# Substitutions in a nanobody against omh6

The target is O-glycoside alpha-1,2-mannosyltransferase homolog 6 (omh6) from Schizosaccharomyces pombe.

Target sequence: MYFLILFSSNAELGEVLRTMRSVEDRFNKRFHYPWTFYGMDEFTEYFMSTTSTIASGHCEYGTKGITYTNHLQFILTISYLVHWDLSQVKPLVENNRLYQQRADALAQENLSYVYSPLFHSFQDWVVRSLLYHPQLEYDYVWRIEPGLKLVCEEKKDIFSTFKDSDIVFTNHVCERKHSGIYAMEEAIEEYKILNTQGDFSNIWVYSNNYTYCKYWPFNEILSLKQIRHNQTYTNLINYLLGSGGTYYHRWTESDILSAAFGVLRARANHMESVGFFLNDDVHYCPETIPYTGRCACL

Starting nanobody, numbered sequentially along the chain: EVQLLESGGGEVQPGGSLRLSCAASGFTFSRYYISWYRQAPGKQREWVSTITSGGNTNYAKSVKGRFTISRDNAKNTLYLQMSSLRAEDTAVYYCAADTPYFGEWSYRSYDYWGQGTLVTVKP

Co-folded model of the target and the binder:
Amino acid sequence: MYFLILFSSNAELGEVLRTMRSVEDRFNKRFHYPWTFYGMDEFTEYFMSTTSTIASGHCEYGTKGITYTNHLQFILTISYLVHWDLSQVKPLVENNRLYQQRADALAQENLSYVYSPLFHSFQDWVVRSLLYHPQLEYDYVWRIEPGLKLVCEEKKDIFSTFKDSDIVFTNHVCERKHSGIYAMEEAIEEYKILNTQGDFSNIWVYSNNYTYCKYWPFNEILSLKQIRHNQTYTNLINYLLGSGGTYYHRWTESDILSAAFGVLRARANHMESVGFFLNDDVHYCPETIPYTGRCACL
Amino acid sequence: EVQLLESGGGEVQPGGSLRLSCAASGFTFSRYYISWYRQAPGKQREWVSTITSGGNTNYAKSVKGRFTISRDNAKNTLYLQMSSLRAEDTAVYYCAADTPYFGEWSYRSYDYWGQGTLVTVKP
């Protein structure tokens, strides 16, 4: 099992180090779980040497760099980024009229990043990486946002506490459904017609005609073993990815994963015992705080 | 307050060149991925080019080989060097700043837009 930091960059090194110091001091110095770093740019020697010095476990560094368009120099190494670049999105972007018509409509719905092929390809890449990346052979991954800090010392192994879960979540987020979300619901109804297995009545954590709620992805534990080795999961997720919905409908990776967890009735548990800050703001204080845990909860 | 201010637009003959600038303030410019977009009259806004915080570049197929994106982090300025200009390059050009994190609820995942600068390539 390992810790996973997604969306780190060389410019974020300060926040990464503060997060690592907190997680190492309050948890990982006892368990020595590995750290995996993914970034859009190649990590510098300074980033790698500094982070590896703090870690009590093995460190691995992957990049999704846009710079791999003409040179596949890291594709066949232990480094990540074998198959991601903007050249794989060129047919979608250059089939301009449909892509841009939907982007303009989505922009009128007050959505961010509707014109960004970088954003759209990144959402697609995250989901594909969780399914297929050869270096993610762990049973569980803890997704940690840079800037996260633990409130208390965690003496119990958080992974063993939740080992029967498909997802361990910290929060739900509820939003107004945009036209892309209605398109995802339609795609799932079509998938249901083509497939007789599963319970397709509950797509979201909660929803009504105008609102949907999904898992907040910035502090969560995922069972990669379950996601990767359950063909019902992989079949549905690949169907959604194959539609091009991250490009044409501005689906996020959390939209796709939360819908799959809902449709497939994933075993979800709340990370209620683990308090955390994000960027120096208390986001969650557990109800029971051990006085011996060196806790700082407001 | 965040500001992105484009300049350098104007009229040019086919085959000509222009250099656009985008002056940024109110945020840590060096941490952001910065992009150029354009919108032709009666057309939808389209992506042109992106430069990452690490200096890696990508281009739309329609401009690759003719346009060059660059940044000067000391001056908080983004550039677009345009050459071999064509009539279809006529548009309002916008700069936009994205974070390196693309989660829609991350407080670090904001996009900022400039007001635009008009480029006209005569037929």

All structures and changes in binding described here come from computation, not experiment.

## Step 1: Arg31His

Arg31 lies in CDR1 and has no assignable contacts, because the starting design cannot be placed reliably on the target. With histidine here, the design ranks just as poorly. Its placement remains uncertain, and the start stays the running best.

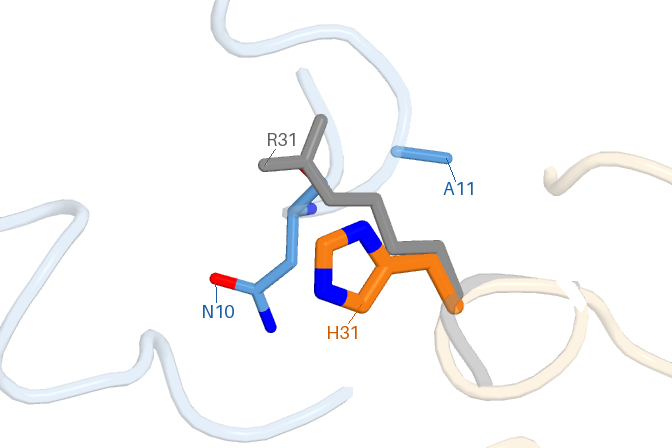
Arg31His near target Asn10 and Ala11, with the old binder overlaid on the new pose, the old side chain gray, the new one orange and target residues blue. Each close-up shows one of several predicted models, with close polar atoms joined by dashes; only those that persist from model to model count as bonds in the text.

## Step 2: Lys61Glu + Trp105Leu

This step reverses a framework charge and shrinks a CDR3 aromatic, neither with known partners. The rank hardly moves, and neither substitution is kept. There is still no dependable binding mode to interpret.

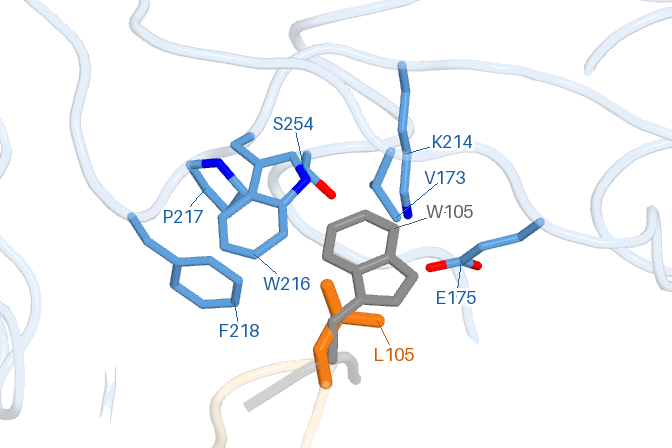
Trp105Leu with target Trp216, Pro217 and Phe218.

## Step 3: Arg31His + Lys61Glu + Trp105Lys + Tyr107Trp

Two earlier substitutions join a new charge and a larger ring in CDR3, again on the unplaced starting design. The combination ranks as low as the start and is dropped. Its position on the target is unresolved too.

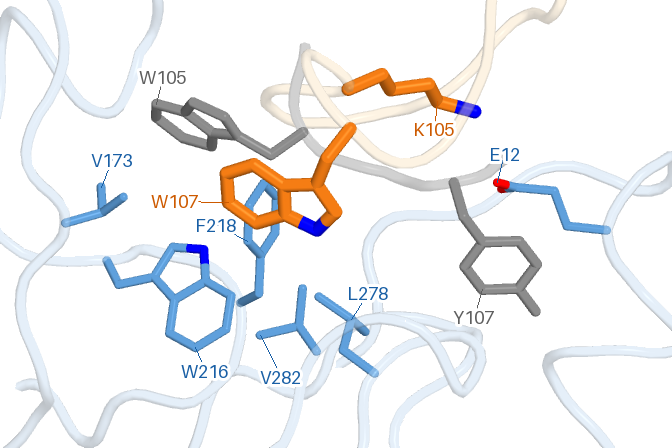
Trp105Lys + Tyr107Trp near target Glu12, Trp216 and Phe218, with the old binder overlaid on the new pose.

## Step 4: Arg31His + Lys61Glu + Ala97Arg

Here the same pair accompanies an arginine at the base of CDR3. None of the old residues has defined contacts. The predicted effect is large and positive, making this the running best.

His31 rests against target Ala11 and hydrogen-bonds to its backbone. Glu61 forms a salt bridge with target Lys90 and a backbone hydrogen bond to target Glu94. Arg97 only grazes target Tyr113, yet it is the one substitution absent from the earlier steps. It may help by shaping CDR3, although it is never tested alone.

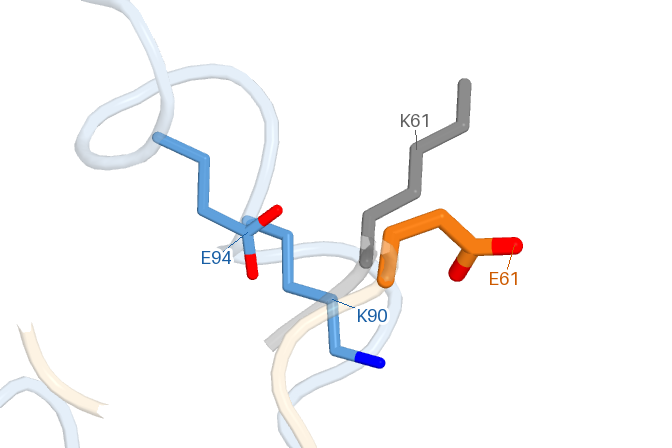
Lys61Glu with target Lys90 and Glu94.

## Step 5: Trp105Leu

In the running best, Trp105 of CDR3 makes no lasting contact. Leucine leaves predicted binding about the same and is not adopted. It lies against target Phe218, but this hydrophobic contact apparently brings little net benefit.

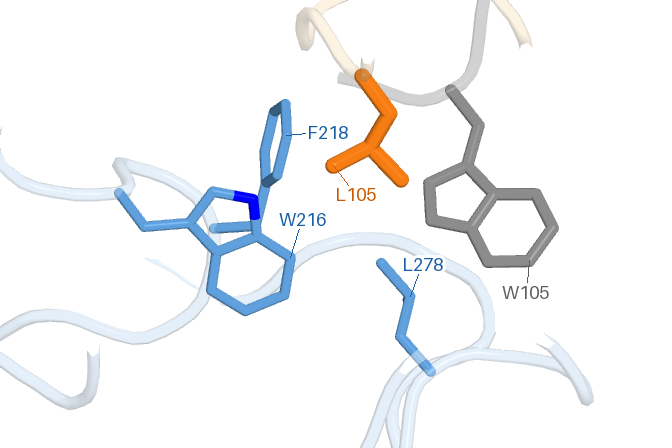
Trp105Leu near target Trp216, Phe218 and Leu278, with the old binder overlaid on the new pose.

## Step 6: Arg97Ala + Tyr101Arg + Trp105Leu

Within CDR3, Arg97 brushes target Tyr113, Tyr101 sits against target Ser9 and Glu12, and Trp105 has no regular partner. The variant ranks far lower and is discarded.

The nanobody no longer has a reliable placement. Since Trp105Leu alone is neutral, the likely cause is the loss of Arg97, the replacement of Tyr101, or both.

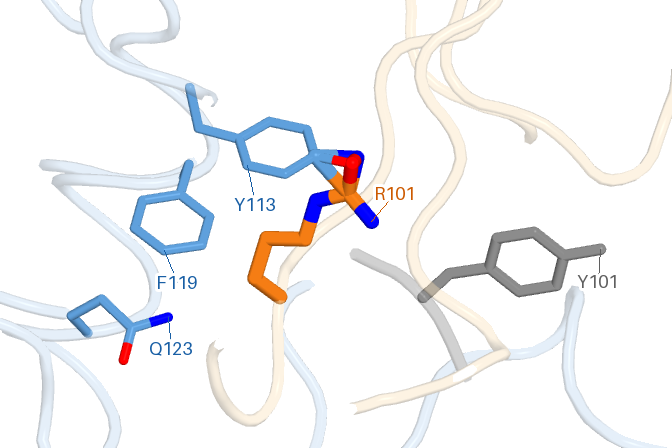
Tyr101Arg near target Tyr113, Phe119 and Gln123, with the old binder overlaid on the new pose.

## Step 7: Asp98Tyr + Thr99Met + Glu104Phe + Tyr107Trp

All four positions are in CDR3. Asp98 hydrogen-bonds to target Ser116, Thr99 leans on target Tyr113, Glu104 just reaches target Phe218, and Tyr107 has no stable contact. The set is predicted to destabilize the complex severely and is not kept.

No clear binding mode survives. Four larger side chains may disrupt the loop's shape, but none can be singled out.

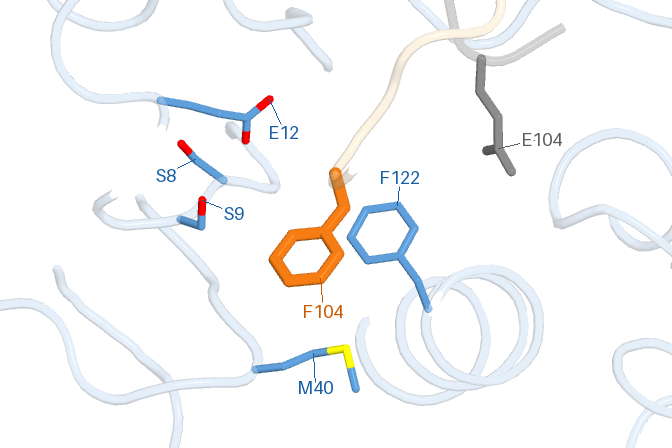
Glu104Phe near target Ser9, Glu12 and Phe122, with the old binder overlaid on the new pose.

## Step 8: His31Ser + Asn56Ser + Glu104Tyr + Trp105Lys

His31 contacts target Ala11, and Asn56 in CDR2 hydrogen-bonds to target Asp41. Glu104 skims target Phe218, while Trp105 lacks a steady partner. These substitutions are expected to enhance affinity, and all four enter the running best.

Tyr104 settles among target Glu145, Trp216, Phe218, Leu278, Asp281 and Val282, hydrogen-bonding to Asp281 and, through its backbone, to Glu145. Lys105 forms salt bridges with target Glu12 and Glu15. Ser56 keeps the bond to target Asp41, whereas Ser31 loses target Ala11 and Tyr101 loses target Glu12. The gain plausibly comes from filling a partly hydrophobic pocket and making CDR3 more positive beside acidic residues, though the contributions cannot be separated.

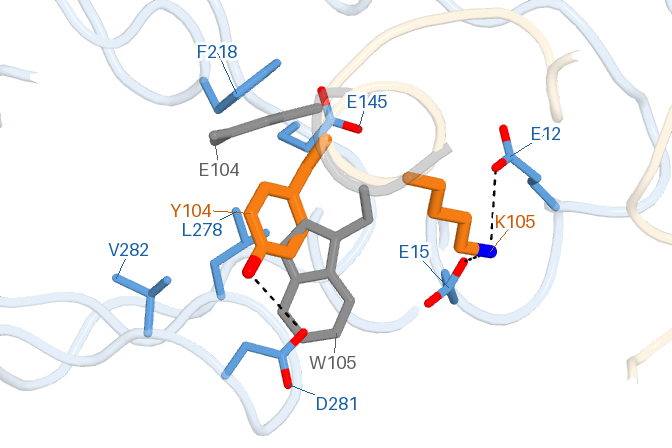
Glu104Tyr + Trp105Lys with target Glu12, Glu15, Glu145, Phe218 and Asp281.

## Step 9: Ile34Met + Thr50Val + Ser109Gly

Ile34 in CDR1 and Thr50 in CDR2 have no persistent contacts, while Ser109 in CDR3 hydrogen-bonds to target Tyr113. The predicted effect is roughly neutral, so the running best stands.

Val50 lightly touches target Leu86 and Leu118, and the Gly109 backbone bonds to target Ser112. Elsewhere, hydrogen bonds to target Lys90 appear as Tyr101 leaves target Phe122. Gains and losses may cancel.

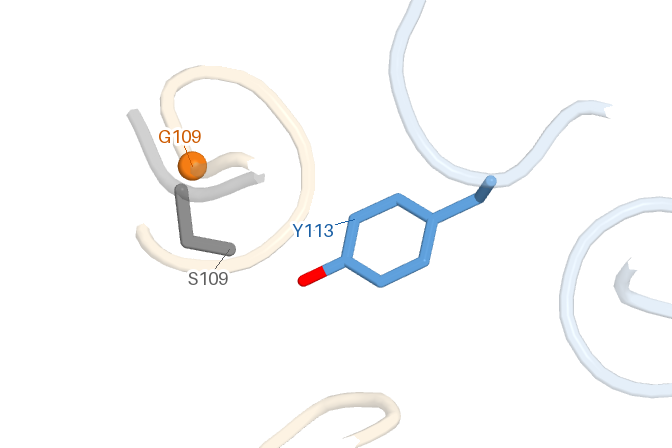
Ser109Gly with target Tyr113.

## Step 10: Asn58Val + Phe102Ile + Ser109Leu

Asn58 in CDR2 grazes target Trp84 and Asp85. In CDR3, Phe102 nestles against target Phe7, Ser8, Met40 and Phe122, and Ser109 bonds to target Tyr113. This step is predicted to impair binding and is dropped.

The nanobody shifts, with Val58 meeting target Leu86 and Val89 and Ile102 moving to target Tyr113 and Phe119. Both Leu109 and Asp111 lack the earlier hydrogen bonds to target Tyr113. The new aliphatic contacts probably do not repay the lost ring and polar bonds.

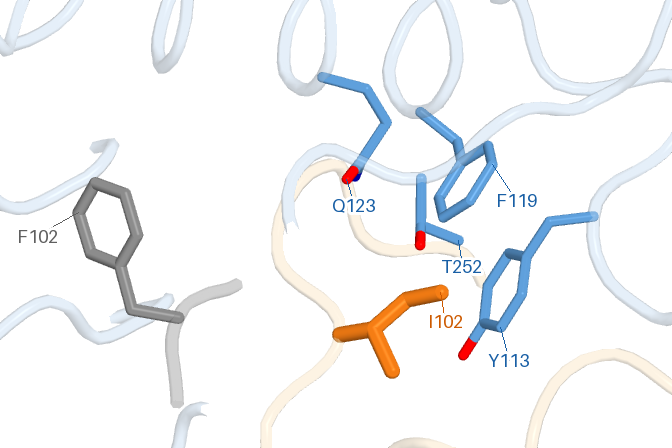
Phe102Ile near target Tyr113, Phe119 and Gln123, with the old binder overlaid on the new pose.

## Step 11: Ser56Asn + Ser109Gly

The two serines hydrogen-bond to target Asp41 and Tyr113, respectively. The variant ranks about level with the running best and does not replace it.

In a shifted pose, Asn56 has no steady partner and Gly109 only brushes target Ser112 and Tyr113. CDR1 gains contact with target Ala11, which may compensate. Neither serine's bond appears essential.

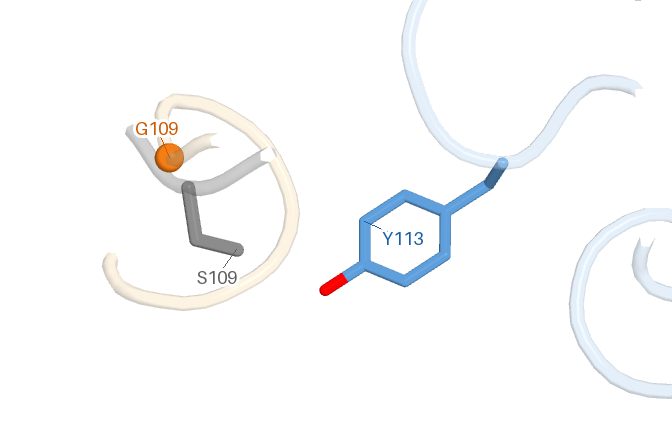
Ser109Gly beside target Tyr113.

## Step 12: Tyr110Ser + Asp111Gln

At the end of CDR3, Tyr110 skims target Ser112 and Tyr113. Asp111 presses against both and hydrogen-bonds to the backbone of the latter. The pair is predicted to improve binding and is carried forward.

Ser110 keeps the same faint contacts, and Gln111 retains only packing against target Tyr113, so local contacts do not explain the gain. It may stem from a shift that brings binder Ser31, Pro100 and Tyr101 against target Ala11, Asp41 and Glu12, respectively.

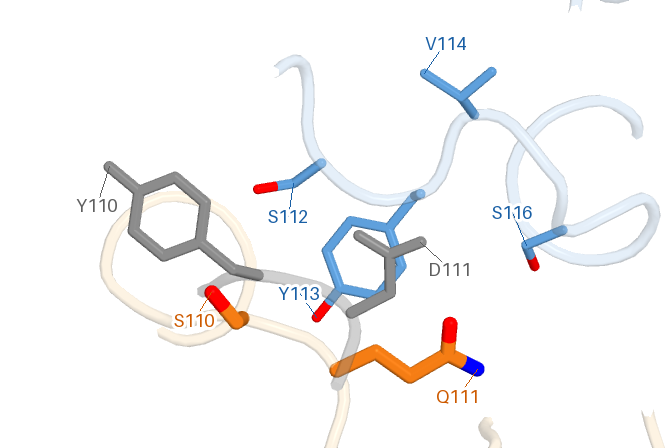
Tyr110Ser + Asp111Gln with target Ser112, Tyr113, Val114 and Ser116.

## Step 13: Tyr32Ile + Tyr104Ser

Tyr32 in CDR1 rests on target Ala11. Tyr104 contacts target Glu145, Trp216, Phe218, Leu278 and Asn279 and bonds to target Asp281. The predicted effect is negative, and both tyrosines stay.

The pose moves and Ile32 makes no lasting contact. Ser104 hydrogen-bonds to target Glu145 but packs only against target Phe218, while Tyr101 loses target Phe7. An underfilled pocket is a likely cost, although Tyr32Ile may contribute.

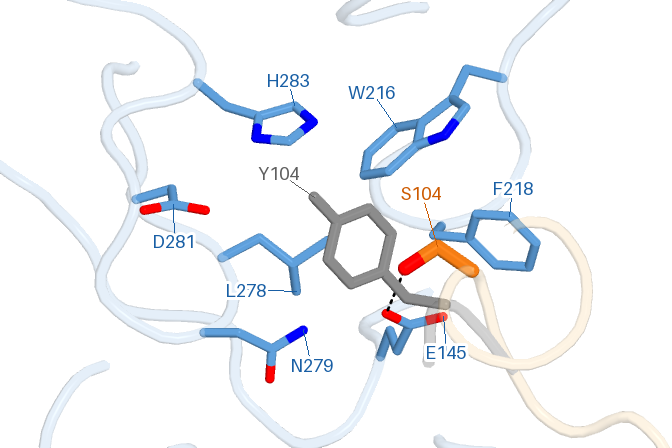
Tyr104Ser with target Glu145, Trp216, Phe218, Leu278 and Asp281.

## Step 14: Ser53Tyr + Thr99Val + Tyr104Phe

Ser53 in CDR2 hydrogen-bonds to target Asp41, Thr99 lightly touches target Ser9 and Leu118, and Tyr104 occupies its pocket, bonded to target Asp281. The substitutions are expected to reduce affinity sharply and are not kept.

Phe104 preserves most of the packing but has no hydroxyl for target Asp281. Tyr53 lies on target Ala11 instead of bonding to Asp41, Val99 has no stable contact, and binder Tyr33 loses packing against target Asp41 and Leu118. The missing hydrogen bonds and added bulk at position 53 could each matter.

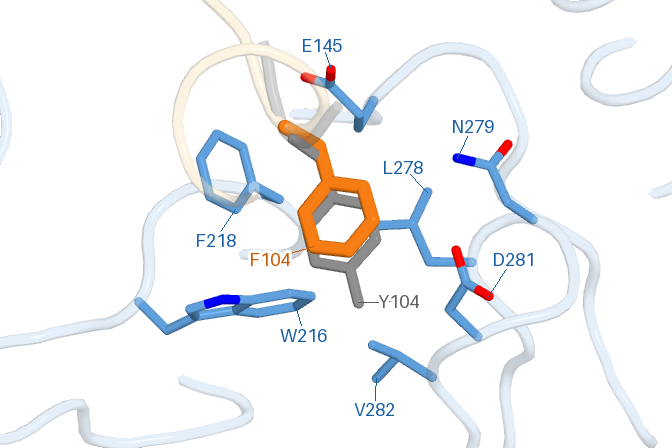
Tyr104Phe with target Glu145, Trp216, Phe218 and Asp281.

## The overall best design

The design from step 12 is the best overall and ranks far higher than the start, with a confidently predicted interface. It carries Arg31Ser + Asn56Ser + Lys61Glu + Ala97Arg + Glu104Tyr + Trp105Lys + Tyr110Ser + Asp111Gln.

Final sequence: EVQLLESGGGEVQPGGSLRLSCAASGFTFSSYYISWYRQAPGKQREWVSTITSGGSTNYAESVKGRFTISRDNAKNTLYLQMSSLRAEDTAVYYCARDTPYFGYKSYRSSQYWGQGTLVTVKP

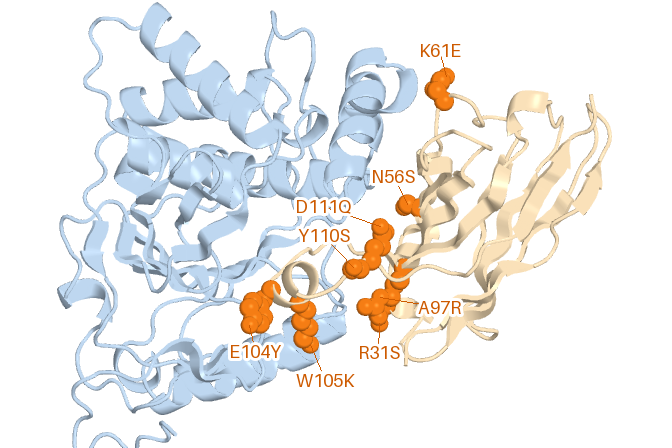
The whole final complex, with the target pale blue, the binder pale orange and side chains that differ from the start as orange spheres.

## What omh6 wants from a binder

The predictions favor an aromatic CDR3. Tyr101 bonds to target Glu145 and the Phe7 backbone, Phe102 meets target Tyr113, Leu118, Phe119 and Phe122, and Tyr104 fills the pocket at target Trp216, Phe218 and Leu278 while bonding to Asp281. Positive side chains suit the neighboring acids, with Lys105 pairing with target Glu15 and Arg108 with target Asp281. Arg97, Ser110 and Gln111 accompany predicted gains, possibly by positioning the loop.

Outside CDR3, the favored design offers hydrogen-bond donors, Tyr33 and Ser53, to target Asp41. Framework Tyr37 and Arg45 cover target Tyr115, Trp47 covers target Leu86 and Pro117, and the backbones of Tyr59 and Glu61 bond to target Lys90 and Glu94.

The predictions disfavor combinations that remove the rings at binder positions 101, 102 or 104, crowd the base of CDR3, or give up the hydrogen bonds of Ser53 and Tyr104. Each warning rests on grouped substitutions, so the share of any single position is uncertain.